# Antibody mutants against an inhibitor I9 domain-containing protein

The target is an inhibitor I9 domain-containing protein from Sordariomycetes.

Target sequence: MPTYIVTCKDDASPEQVESAKQHAKDQGGKITHEYSLIKGFAVEYPSDAVQTLESHEHVKAVEADQEVRTQ

Starting antibody Fv, numbered sequentially along each chain: VH: QVQLQQSGPRLVRPSQTLSLTCAISGDSVKRLLTVWSWIRQSPSRGLEWLGRTWHIKQWSNDYAVSVKSRITVNPDTSRNQFTLQLNSVTPEDTALYYCARRLLDEDDGPTGFDYWGQGTLVTVSS VL: QSALTQPASVSGSPGQSITISCTGTSSDVEISDYVSWYQQHPDKAPKVLLYEVSKRASGVSSRFSGSKSGNTASLTISGLQAEDQADYHCSSLGSNGEIVFGGGTKLTVL

Predicted starting complex, target first:
Amino acid sequence: MPTYIVTCKDDASPEQVESAKQHAKDQGGKITHEYSLIKGFAVEYPSDAVQTLESHEHVKAVEADQEVRTQ
Amino acid sequence: QVQLQQSGPRLVRPSQTLSLTCAISGDSVKRLLTVWSWIRQSPSRGLEWLGRTWHIKQWSNDYAVSVKSRITVNPDTSRNQFTLQLNSVTPEDTALYYCARRLLDEDDGPTGFDYWGQGTLVTVSS
Amino acid sequence: QSALTQPASVSGSPGQSITISCTGTSSDVEISDYVSWYQQHPDKAPKVLLYEVSKRASGVSSRFSGSKSGNTASLTISGLQAEDQADYHCSSLGSNGEIVFGGGTKLTVL
Repeated sequence: MPTYIVTCKDDASPEQVESAKQHAKDQGGKITHEYSLIKGFAVEYPSDAVQTLESHEHVKAVEADQEVRTQ
Repeated sequence: QVQLQQSGPRLVRPSQTLSLTCAISGDSVKRLLTVWSWIRQSPSRGLEWLGRTWHIKQWSNDYAVSVKSRITVNPDTSRNQFTLQLNSVTPEDTALYYCARRLLDEDDGPTGFDYWGQGTLVTVSS
Repeated sequence: QSALTQPASVSGSPGQSITISCTGTSSDVEISDYVSWYQQHPDKAPKVLLYEVSKRASGVSSRFSGSKSGNTASLTISGLQAEDQADYHCSSLGSNGEIVFGGGTKLTVL
């Protein structure tokens, strides 16, 4: 499963960030990192289900973790 | 080798806007999982974090509560730089201003500020 | 007033070890596991020594080590050298996502 970087909305509470992470886990995702500075996390997730992350009410953005390697 | 080069005026009048630029070489302002910050230092307040910007599909900002009503941090991808704008300054904004990089990498969580600009002393005085 | 308390100054002789403390200043300020330490020589920008309490930044001597116990983080410098004479700053991630710094500690090597 590819890895995605998920960022929650600027006004998301800690509980809302946890809700987004739990939603990802419920869909079969595996949380690999948490980024407390930016209300975000990294998750291994089915590429054909990425829309379920993008459409979550507390999620701001989802980006594939392939650009971390450009440097 | 990453280098942060600062520029901007050293004297600003009260009530005006302080503007500083941090130009980046050896890295990209748009780099994933990288946070670009402004920090200032004064004898009375020590080091004080002001705000940050980062790009994950879109640009985001966070600002310190103490300056949130007056601050803007603007990235500029075409020039590979980011700017600080602090409105309505007072003499209490007199400080040595730094830009700095922080990686959000990996198994280790957020790193410290690993690269800093050279510093810009800004005096707010009439 | 800093959210993190550091001693204003510490001193030691060449070859000795010293420790600089960094403690949260109120019940609402807690040192997180994202503590970093910076060395600053006069007229220079700060330089990261440690992050995540005890992890050394690239190129930093093993003479610098860190620990955390309760609401206090500590930087220990062993085998003091003249070039260690500088200001030292601690930093932590606050619960609101802000970065907080200690007031700084001037280390004198006698």

Every structure and binding outcome described here comes from computational prediction rather than measurement.

## 1. Heavy-chain K57W

What does heavy-chain K57W do to the predicted strength of the complex?

Result: It weakens it, so the starting design remains the reference. In CDR-H2, K57 forms a salt bridge with target E54, rests against target A61 and makes a backbone hydrogen bond to target E63. Tryptophan keeps that bond and leans on E63 but gives up the other contacts. Heavy-chain E106 and P110 also lose target H33 and L37, respectively. A bulky aromatic ring seems to fit poorly here.

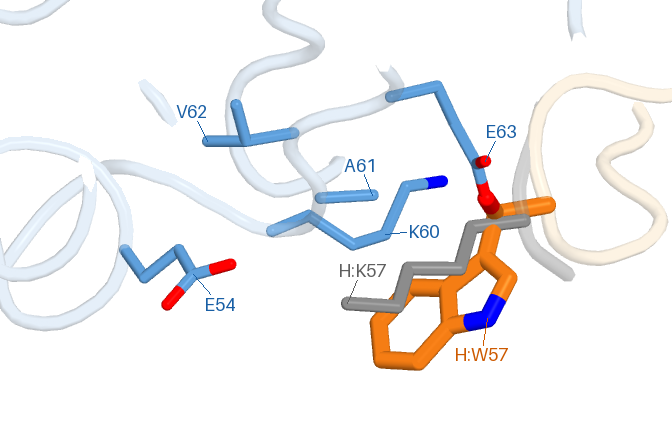
Heavy-chain K57W, with the old side chain in gray, the new one in orange and target residues including E54, A61 and E63 in blue. The close-ups each come from a single predicted structure, whose polar contacts are dashed; the text goes by what most predictions agree on, which may be fewer bonds.

## 2. Light-chain G97R

Is light-chain G97R a predicted upgrade?

Result: Yes, an upgrade, and this mutant becomes the reference. The CDR-L3 glycine has no lasting contact with the target, whereas arginine lies against target loop residues L37, I38 and K39. Light-chain Y34 also gains contact with target S36. The likely benefit is having a side chain long enough to reach this loop.

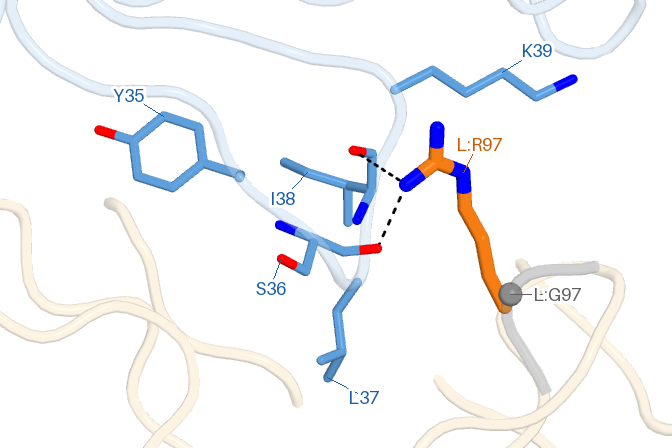
Light-chain G97R beside target S36, L37, I38 and K39.

## 3. Heavy-chain L32V

Should heavy-chain L32V be considered a gain-of-binding mutant?

Result: No, it is predicted to lose a great deal of binding, and the reference stands. In CDR-H1, L32 sits against target I5, E63 and D65. Valine meets target V68, R69 and Q71 instead, while heavy-chain L33 loses target I5 and light-chain L93 loses target L37. New polar contacts from heavy-chain K57 do not compensate. Leucine's length and nonpolar shape appear necessary to occupy the patch around target I5.

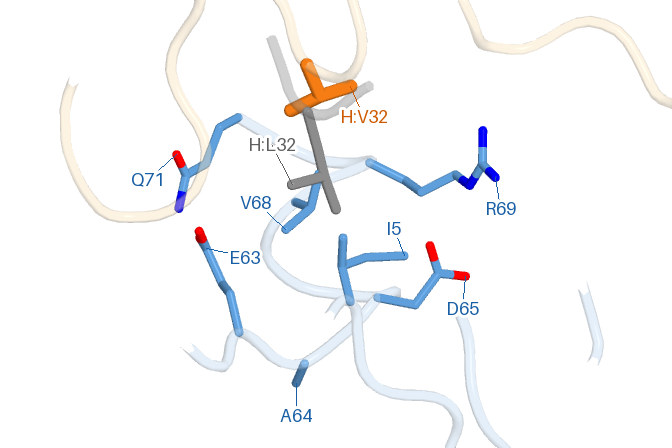
Heavy-chain L32V with target I5, E63, D65, V68, R69 and Q71.

## 4. Heavy-chain I56V/Q58R

Does heavy-chain I56V/Q58R weaken or strengthen the binder's modelled grip on the target?

Result: It strengthens it, and both CDR-H2 mutations join the reference. Valine touches target strand residues I5 and T7, as isoleucine does. Arginine retains glutamine's contact with target K60, including the hydrogen bond to its backbone, but drops target A61. These small changes do not explain the gain, and this mutant alone cannot assign it to either mutation.

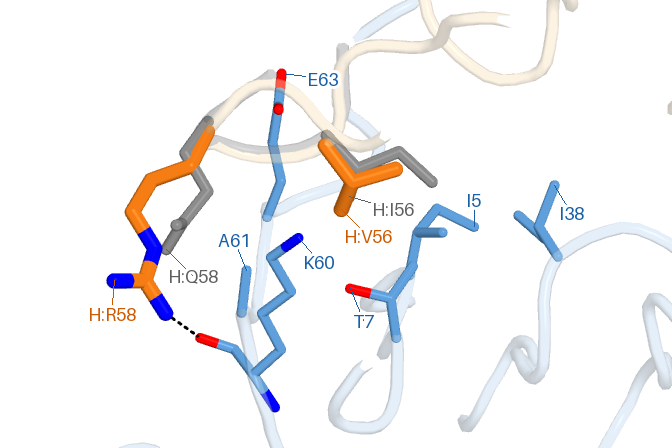
Heavy-chain I56V/Q58R near target I5, T7, K60 and A61.

## 5. Heavy-chain V56G

Does heavy-chain V56G leave predicted binding intact?

Result: No, it severely impairs it, so the reference keeps V56. Valine covers target I5 and T7, but with glycine the binder cannot be placed reliably on the target, leaving no new contacts to interpret. Removing the side chain probably sacrifices nonpolar packing against the strand and may also make CDR-H2 too flexible.

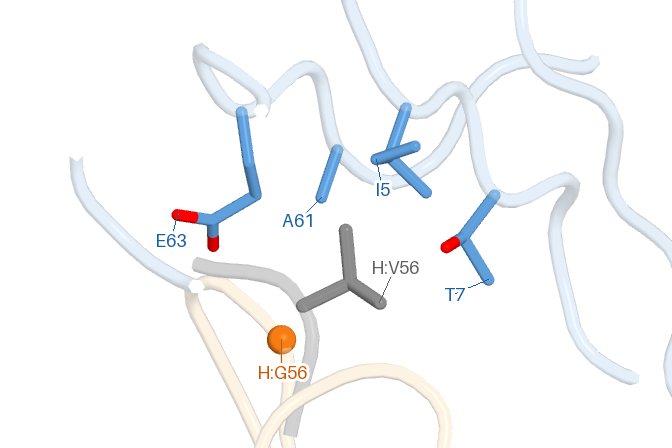
Heavy-chain V56G with target I5, T7, A61 and E63.

## 6. Heavy-chain D108E

Should you expect heavy-chain D108E to leave binding intact, or change it?

Result: Expect it to leave binding intact; the reference is unchanged. In CDR-H3, D108 lies near target E67, another negative charge. Glutamate has no persistent target contact. Ending that close approach brings no evident benefit, which suggests that any repulsion is minor.

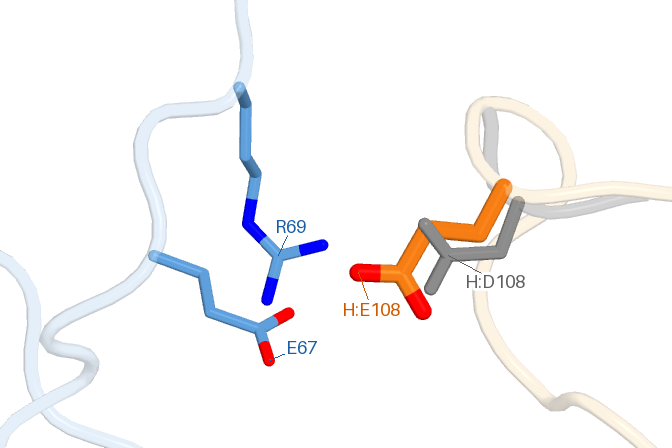
Heavy-chain D108E with target E67 and R69.

## 7. Heavy-chain L32H/W59D

What does heavy-chain L32H/W59D do to the computed strength of the complex?

Result: It weakens it greatly, and neither mutation is kept. Histidine abandons leucine's contacts with target I5, E63 and D65 and only grazes target V68. In CDR-H2, aspartate preserves the backbone hydrogen bond from position 59 to target K60. Losing the leucine is a plausible cause, given heavy-chain L32V, but exchanging a large aromatic residue for a small charged one may also contribute.

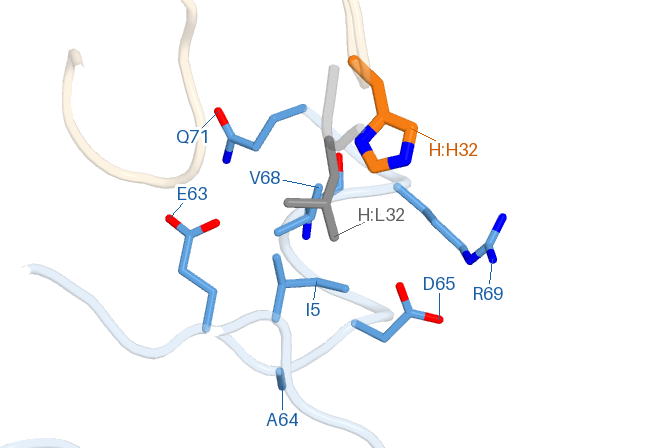
Heavy-chain L32H with target I5, E63, D65 and V68.

## 8. Heavy-chain L104D/D108E

Is heavy-chain L104D/D108E an upgrade?

Result: No, a predicted downgrade, so the reference stays. In CDR-H3, L104 nestles against target Y35, L37 and I38. Aspartate still touches them and adds hydrogen bonds to target S36 and the loop backbone, while heavy-chain R52 loses its bond to target L37. Heavy-chain E108 again makes no lasting contact.

Because D108E alone is neutral, L104D is the likely cause. The extra hydrogen bonds probably cannot repay the cost of moving a charge out of water and among hydrophobic side chains.

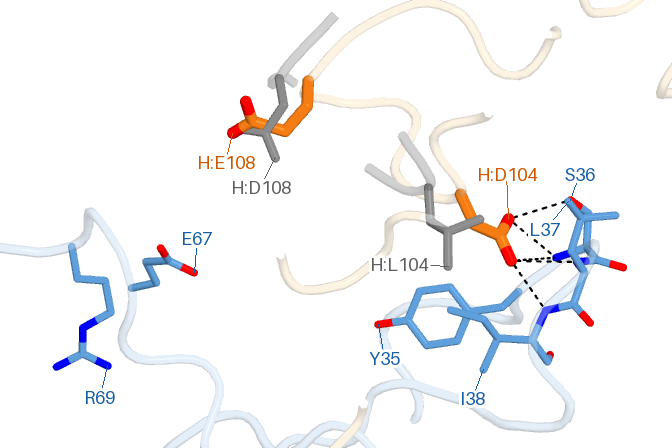
Heavy-chain L104D/D108E with target Y35, S36, L37, I38, E67 and R69.

## 9. Heavy-chain R102I

Should heavy-chain R102I be considered a gain-of-binding mutant?

Result: Yes, it is predicted to gain binding and becomes the reference. Both arginine and isoleucine at this CDR-H3 position touch target L37. With isoleucine, heavy-chain V35 also reaches L37, heavy-chain W54 hydrogen-bonds to target T7, and heavy-chain V56 meets target A61. Heavy-chain D108 no longer lies close to target E67. A compact nonpolar side chain likely suits the target leucine better than a long charged one and lets neighboring residues settle in.

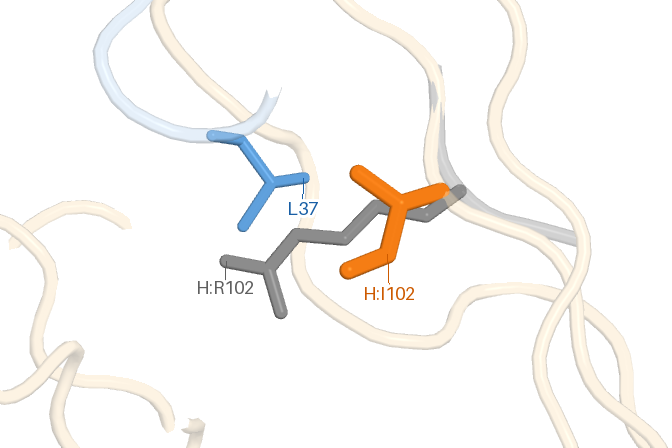
Heavy-chain R102I beside target L37.

## 10. Heavy-chain R58Q

Does heavy-chain R58Q weaken or strengthen the binder's grip?

Result: Neither, the predicted grip is essentially unchanged, and the reference keeps R58. Arginine lies along target K60 and hydrogen-bonds to its backbone, whereas glutamine touches target A61. Since reversing Q58R makes so little difference, I56V probably accounts for the gain in mutant 4, although the reference has since acquired heavy-chain R102I.

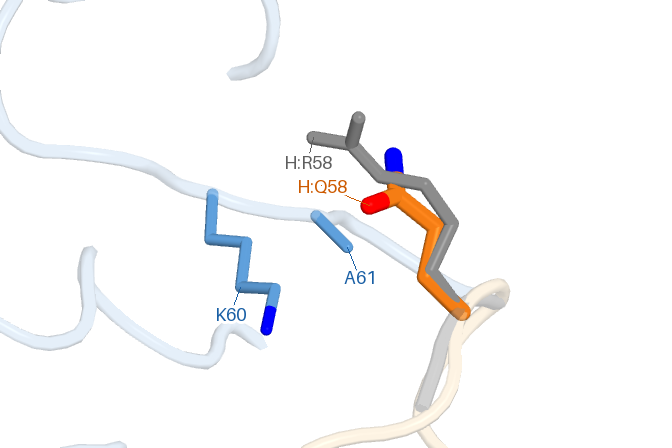
Heavy-chain R58Q with target K60 and A61.

## 11. Heavy-chain L32N/L104W

Does heavy-chain L32N/L104W leave modelled binding intact?

Result: No, it impairs it badly, and both leucines stay in the reference. Asparagine at position 32 trades target I5, E63 and D65 for V68 and Q71. Tryptophan at position 104 holds target Y35 and L37 but loses I38. Heavy-chain L33 also parts from target I5, and heavy-chain W54 and V56 from target T7. The changes around position 32 resemble those with L32V, but the two mutations' effects cannot be separated.

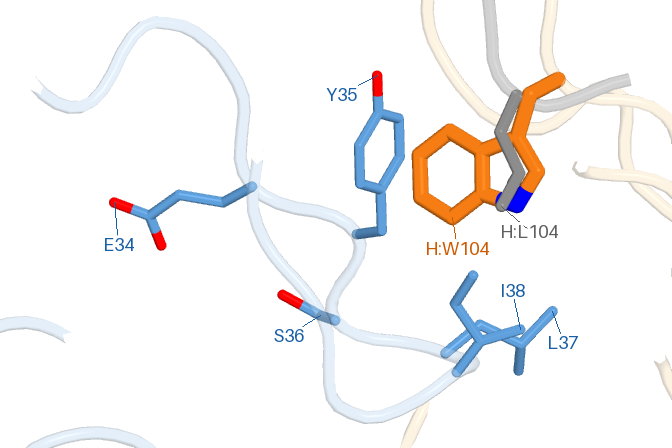
Heavy-chain L104W with target Y35, L37 and I38.

## 12. Heavy-chain D108A

Should you expect heavy-chain D108A to leave binding intact, or change it?

Result: Binding is expected to stay intact, and the mutation is not carried forward. In the current reference, D108 has no stable contact with the target, and alanine makes none either. Together with D108E, this suggests that neither length nor charge matters much at this CDR-H3 position.

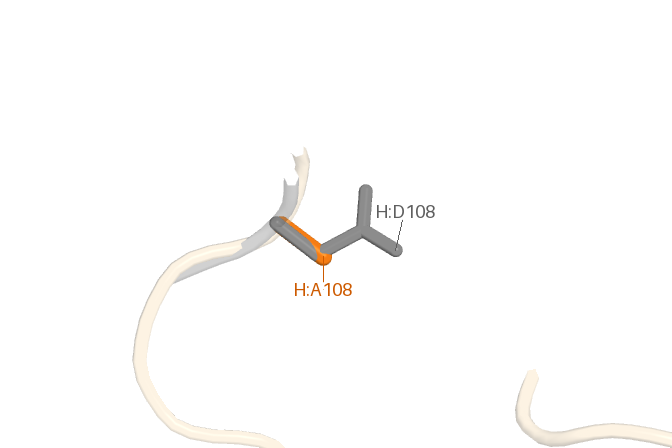
Heavy-chain D108A, with no target residue close enough to be drawn.

## 13. Heavy-chain N61T

What does heavy-chain N61T do to the predicted strength of the complex?

Result: Nothing notable, so the reference stands. This CDR-H2 asparagine only brushes target loop residue D10, and threonine makes no sustained contact. The position appears to lie at the rim of the interface, where exchanging small polar residues costs little.

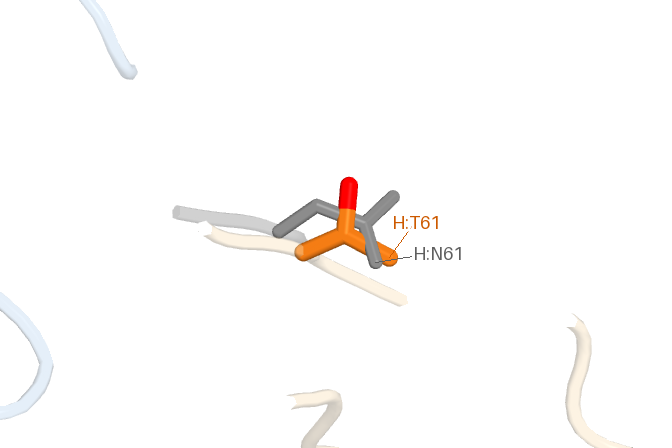
Heavy-chain N61T, with no target residue near enough to appear.

## 14. Heavy-chain R58N

Is heavy-chain R58N a predicted upgrade?

Result: No, more of a sidegrade, and R58 remains. The shorter asparagine loses arginine's hydrogen bond to the backbone of target K60 and only skims target K60 and A61. With arginine, glutamine and asparagine performing alike, neither that bond nor the positive charge seems essential.

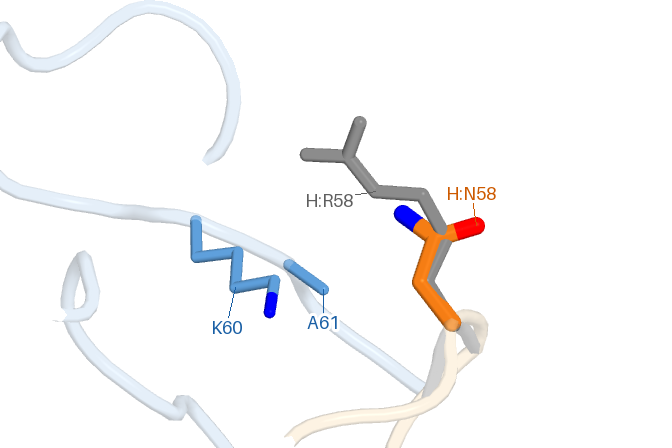
Heavy-chain R58N with target K60 and A61.

## 15. Light-chain I99F

Should light-chain I99F be considered a gain-of-binding mutant?

Result: No, the computed effect on binding is neutral, and the reference keeps I99. Phenylalanine turns this CDR-L3 residue's glancing contact with target L37 into fuller packing, and light-chain R97 gains a hydrogen bond to the backbone of target S36. However, heavy-chain R52 loses its bond to the backbone of target L37, so the gains and the loss may cancel.

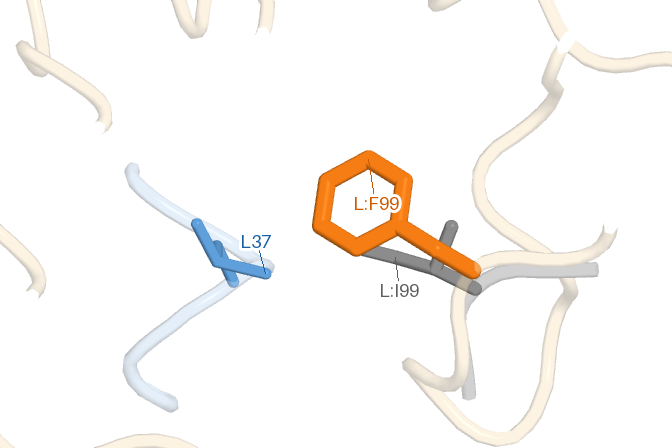
Light-chain I99F beside target L37.

## 16. Heavy-chain R52Y

Does heavy-chain R52Y weaken or strengthen the binder's predicted grip?

Result: It weakens it sharply, and the reference keeps R52. Both residues at this CDR-H2 position touch target L37 and hydrogen-bond to its backbone, so their own contacts do not explain the drop. Elsewhere, heavy-chain V35, W54 and V56 lose contacts with target L37, T7 and V62, respectively, while heavy-chain D105 picks up target H33 and Y35. The rigid ring may shift how the binder sits.

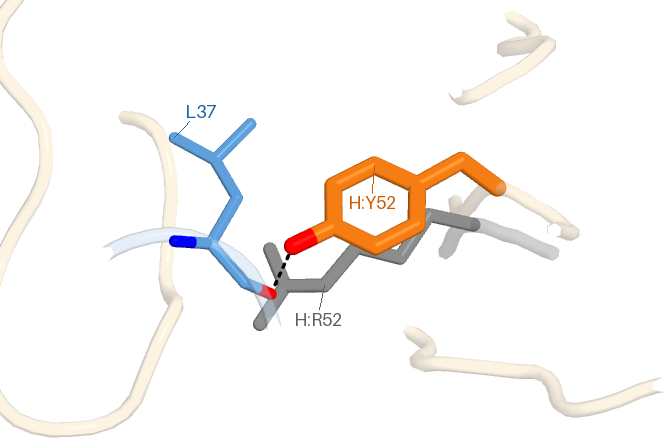
Heavy-chain R52Y beside target L37.

## 17. Heavy-chain K57Y

Does heavy-chain K57Y leave computed binding intact?

Result: No, it greatly impairs it, and K57 stays. The backbone hydrogen bond to target E63 survives, but heavy-chain W54 loses its bond to target T7, and heavy-chain V56 and R58 lose packing against target V62 and K60, respectively. Lysine has no salt bridge to target E54 in this reference, so losing one cannot be the explanation. As with K57W, an aromatic ring seems to disturb contacts beyond its own.

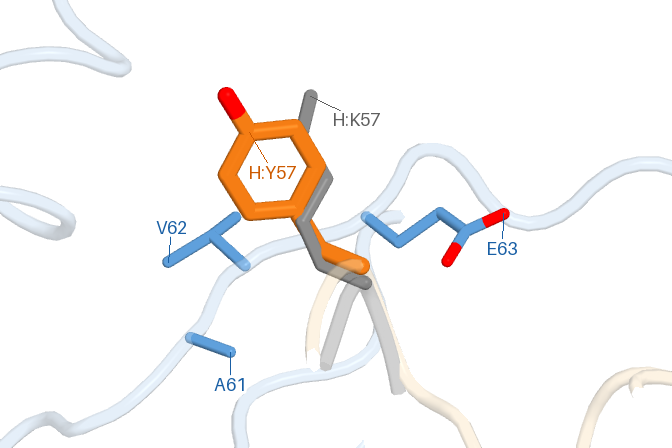
Heavy-chain K57Y with target A61, V62 and E63.

## 18. Light-chain R97Q

Should you expect light-chain R97Q to leave binding intact, or change it?

Result: Expect it to leave binding intact; the reference retains R97. Arginine hydrogen-bonds to the backbone of target L37 and rests against target K39, bringing two positive charges together. Glutamine only lightly touches target S36 and K39. Relief from repulsion may offset the lost contacts, and a positive charge appears unnecessary here.

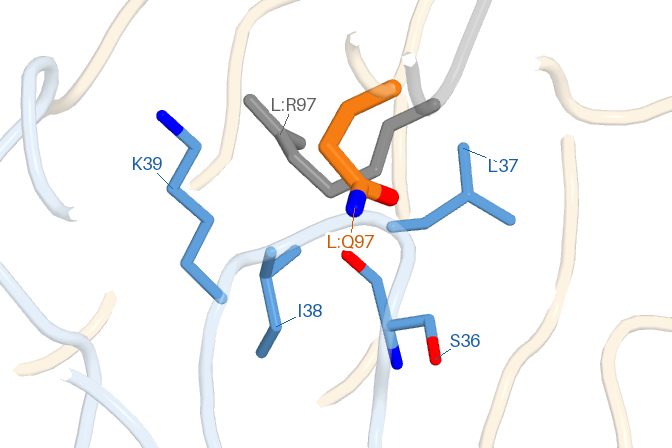
Light-chain R97Q with target S36, L37, I38 and K39.

## What this target wants from a binder

The best design is mutant 9, which carries heavy-chain I56V/Q58R/R102I and light-chain G97R. It is predicted to bind far better than the starting design, and its interface is modelled with confidence.

Final sequence: VH: QVQLQQSGPRLVRPSQTLSLTCAISGDSVKRLLTVWSWIRQSPSRGLEWLGRTWHVKRWSNDYAVSVKSRITVNPDTSRNQFTLQLNSVTPEDTALYYCARILLDEDDGPTGFDYWGQGTLVTVSS VL: QSALTQPASVSGSPGQSITISCTGTSSDVEISDYVSWYQQHPDKAPKVLLYEVSKRASGVSSRFSGSKSGNTASLTISGLQAEDQADYHCSSLGSNREIVFGGGTKLTVL

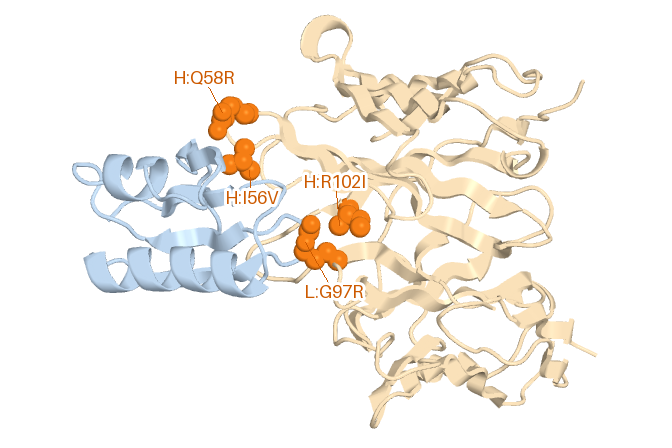
The final complex, with the target in pale blue, the binder in pale orange and side chains that differ from the start as orange spheres.

The predictions favor nonpolar, aliphatic side chains around target Y35, L37 and I38, supplied by heavy-chain V35, I102 and L104 and light-chain L93. Heavy-chain R52 bonds to the backbone of target L37 and is strongly preferred to tyrosine. Light-chain position 97 favors a side chain that reaches this loop, with arginine and glutamine serving about equally.

On the target strands bearing I5, T7 and K60 through E63, the predictions favor leucine at heavy-chain 32, valine at 56 and lysine at 57. Heavy-chain L33 adds packing, and heavy-chain W54, K57, W59 and S60 provide hydrogen bonds. Heavy-chain E106 further engages target H33 and R69. Heavy-chain positions 58, 61 and 108 and light-chain position 99 tolerate the replacements tried.

In the heavy chain, the predictions argue against replacing L32, removing the side chain at 56, putting aromatic rings at 52 or 57, and placing arginine at 102 or aspartate at 104 against the target's hydrophobic loop.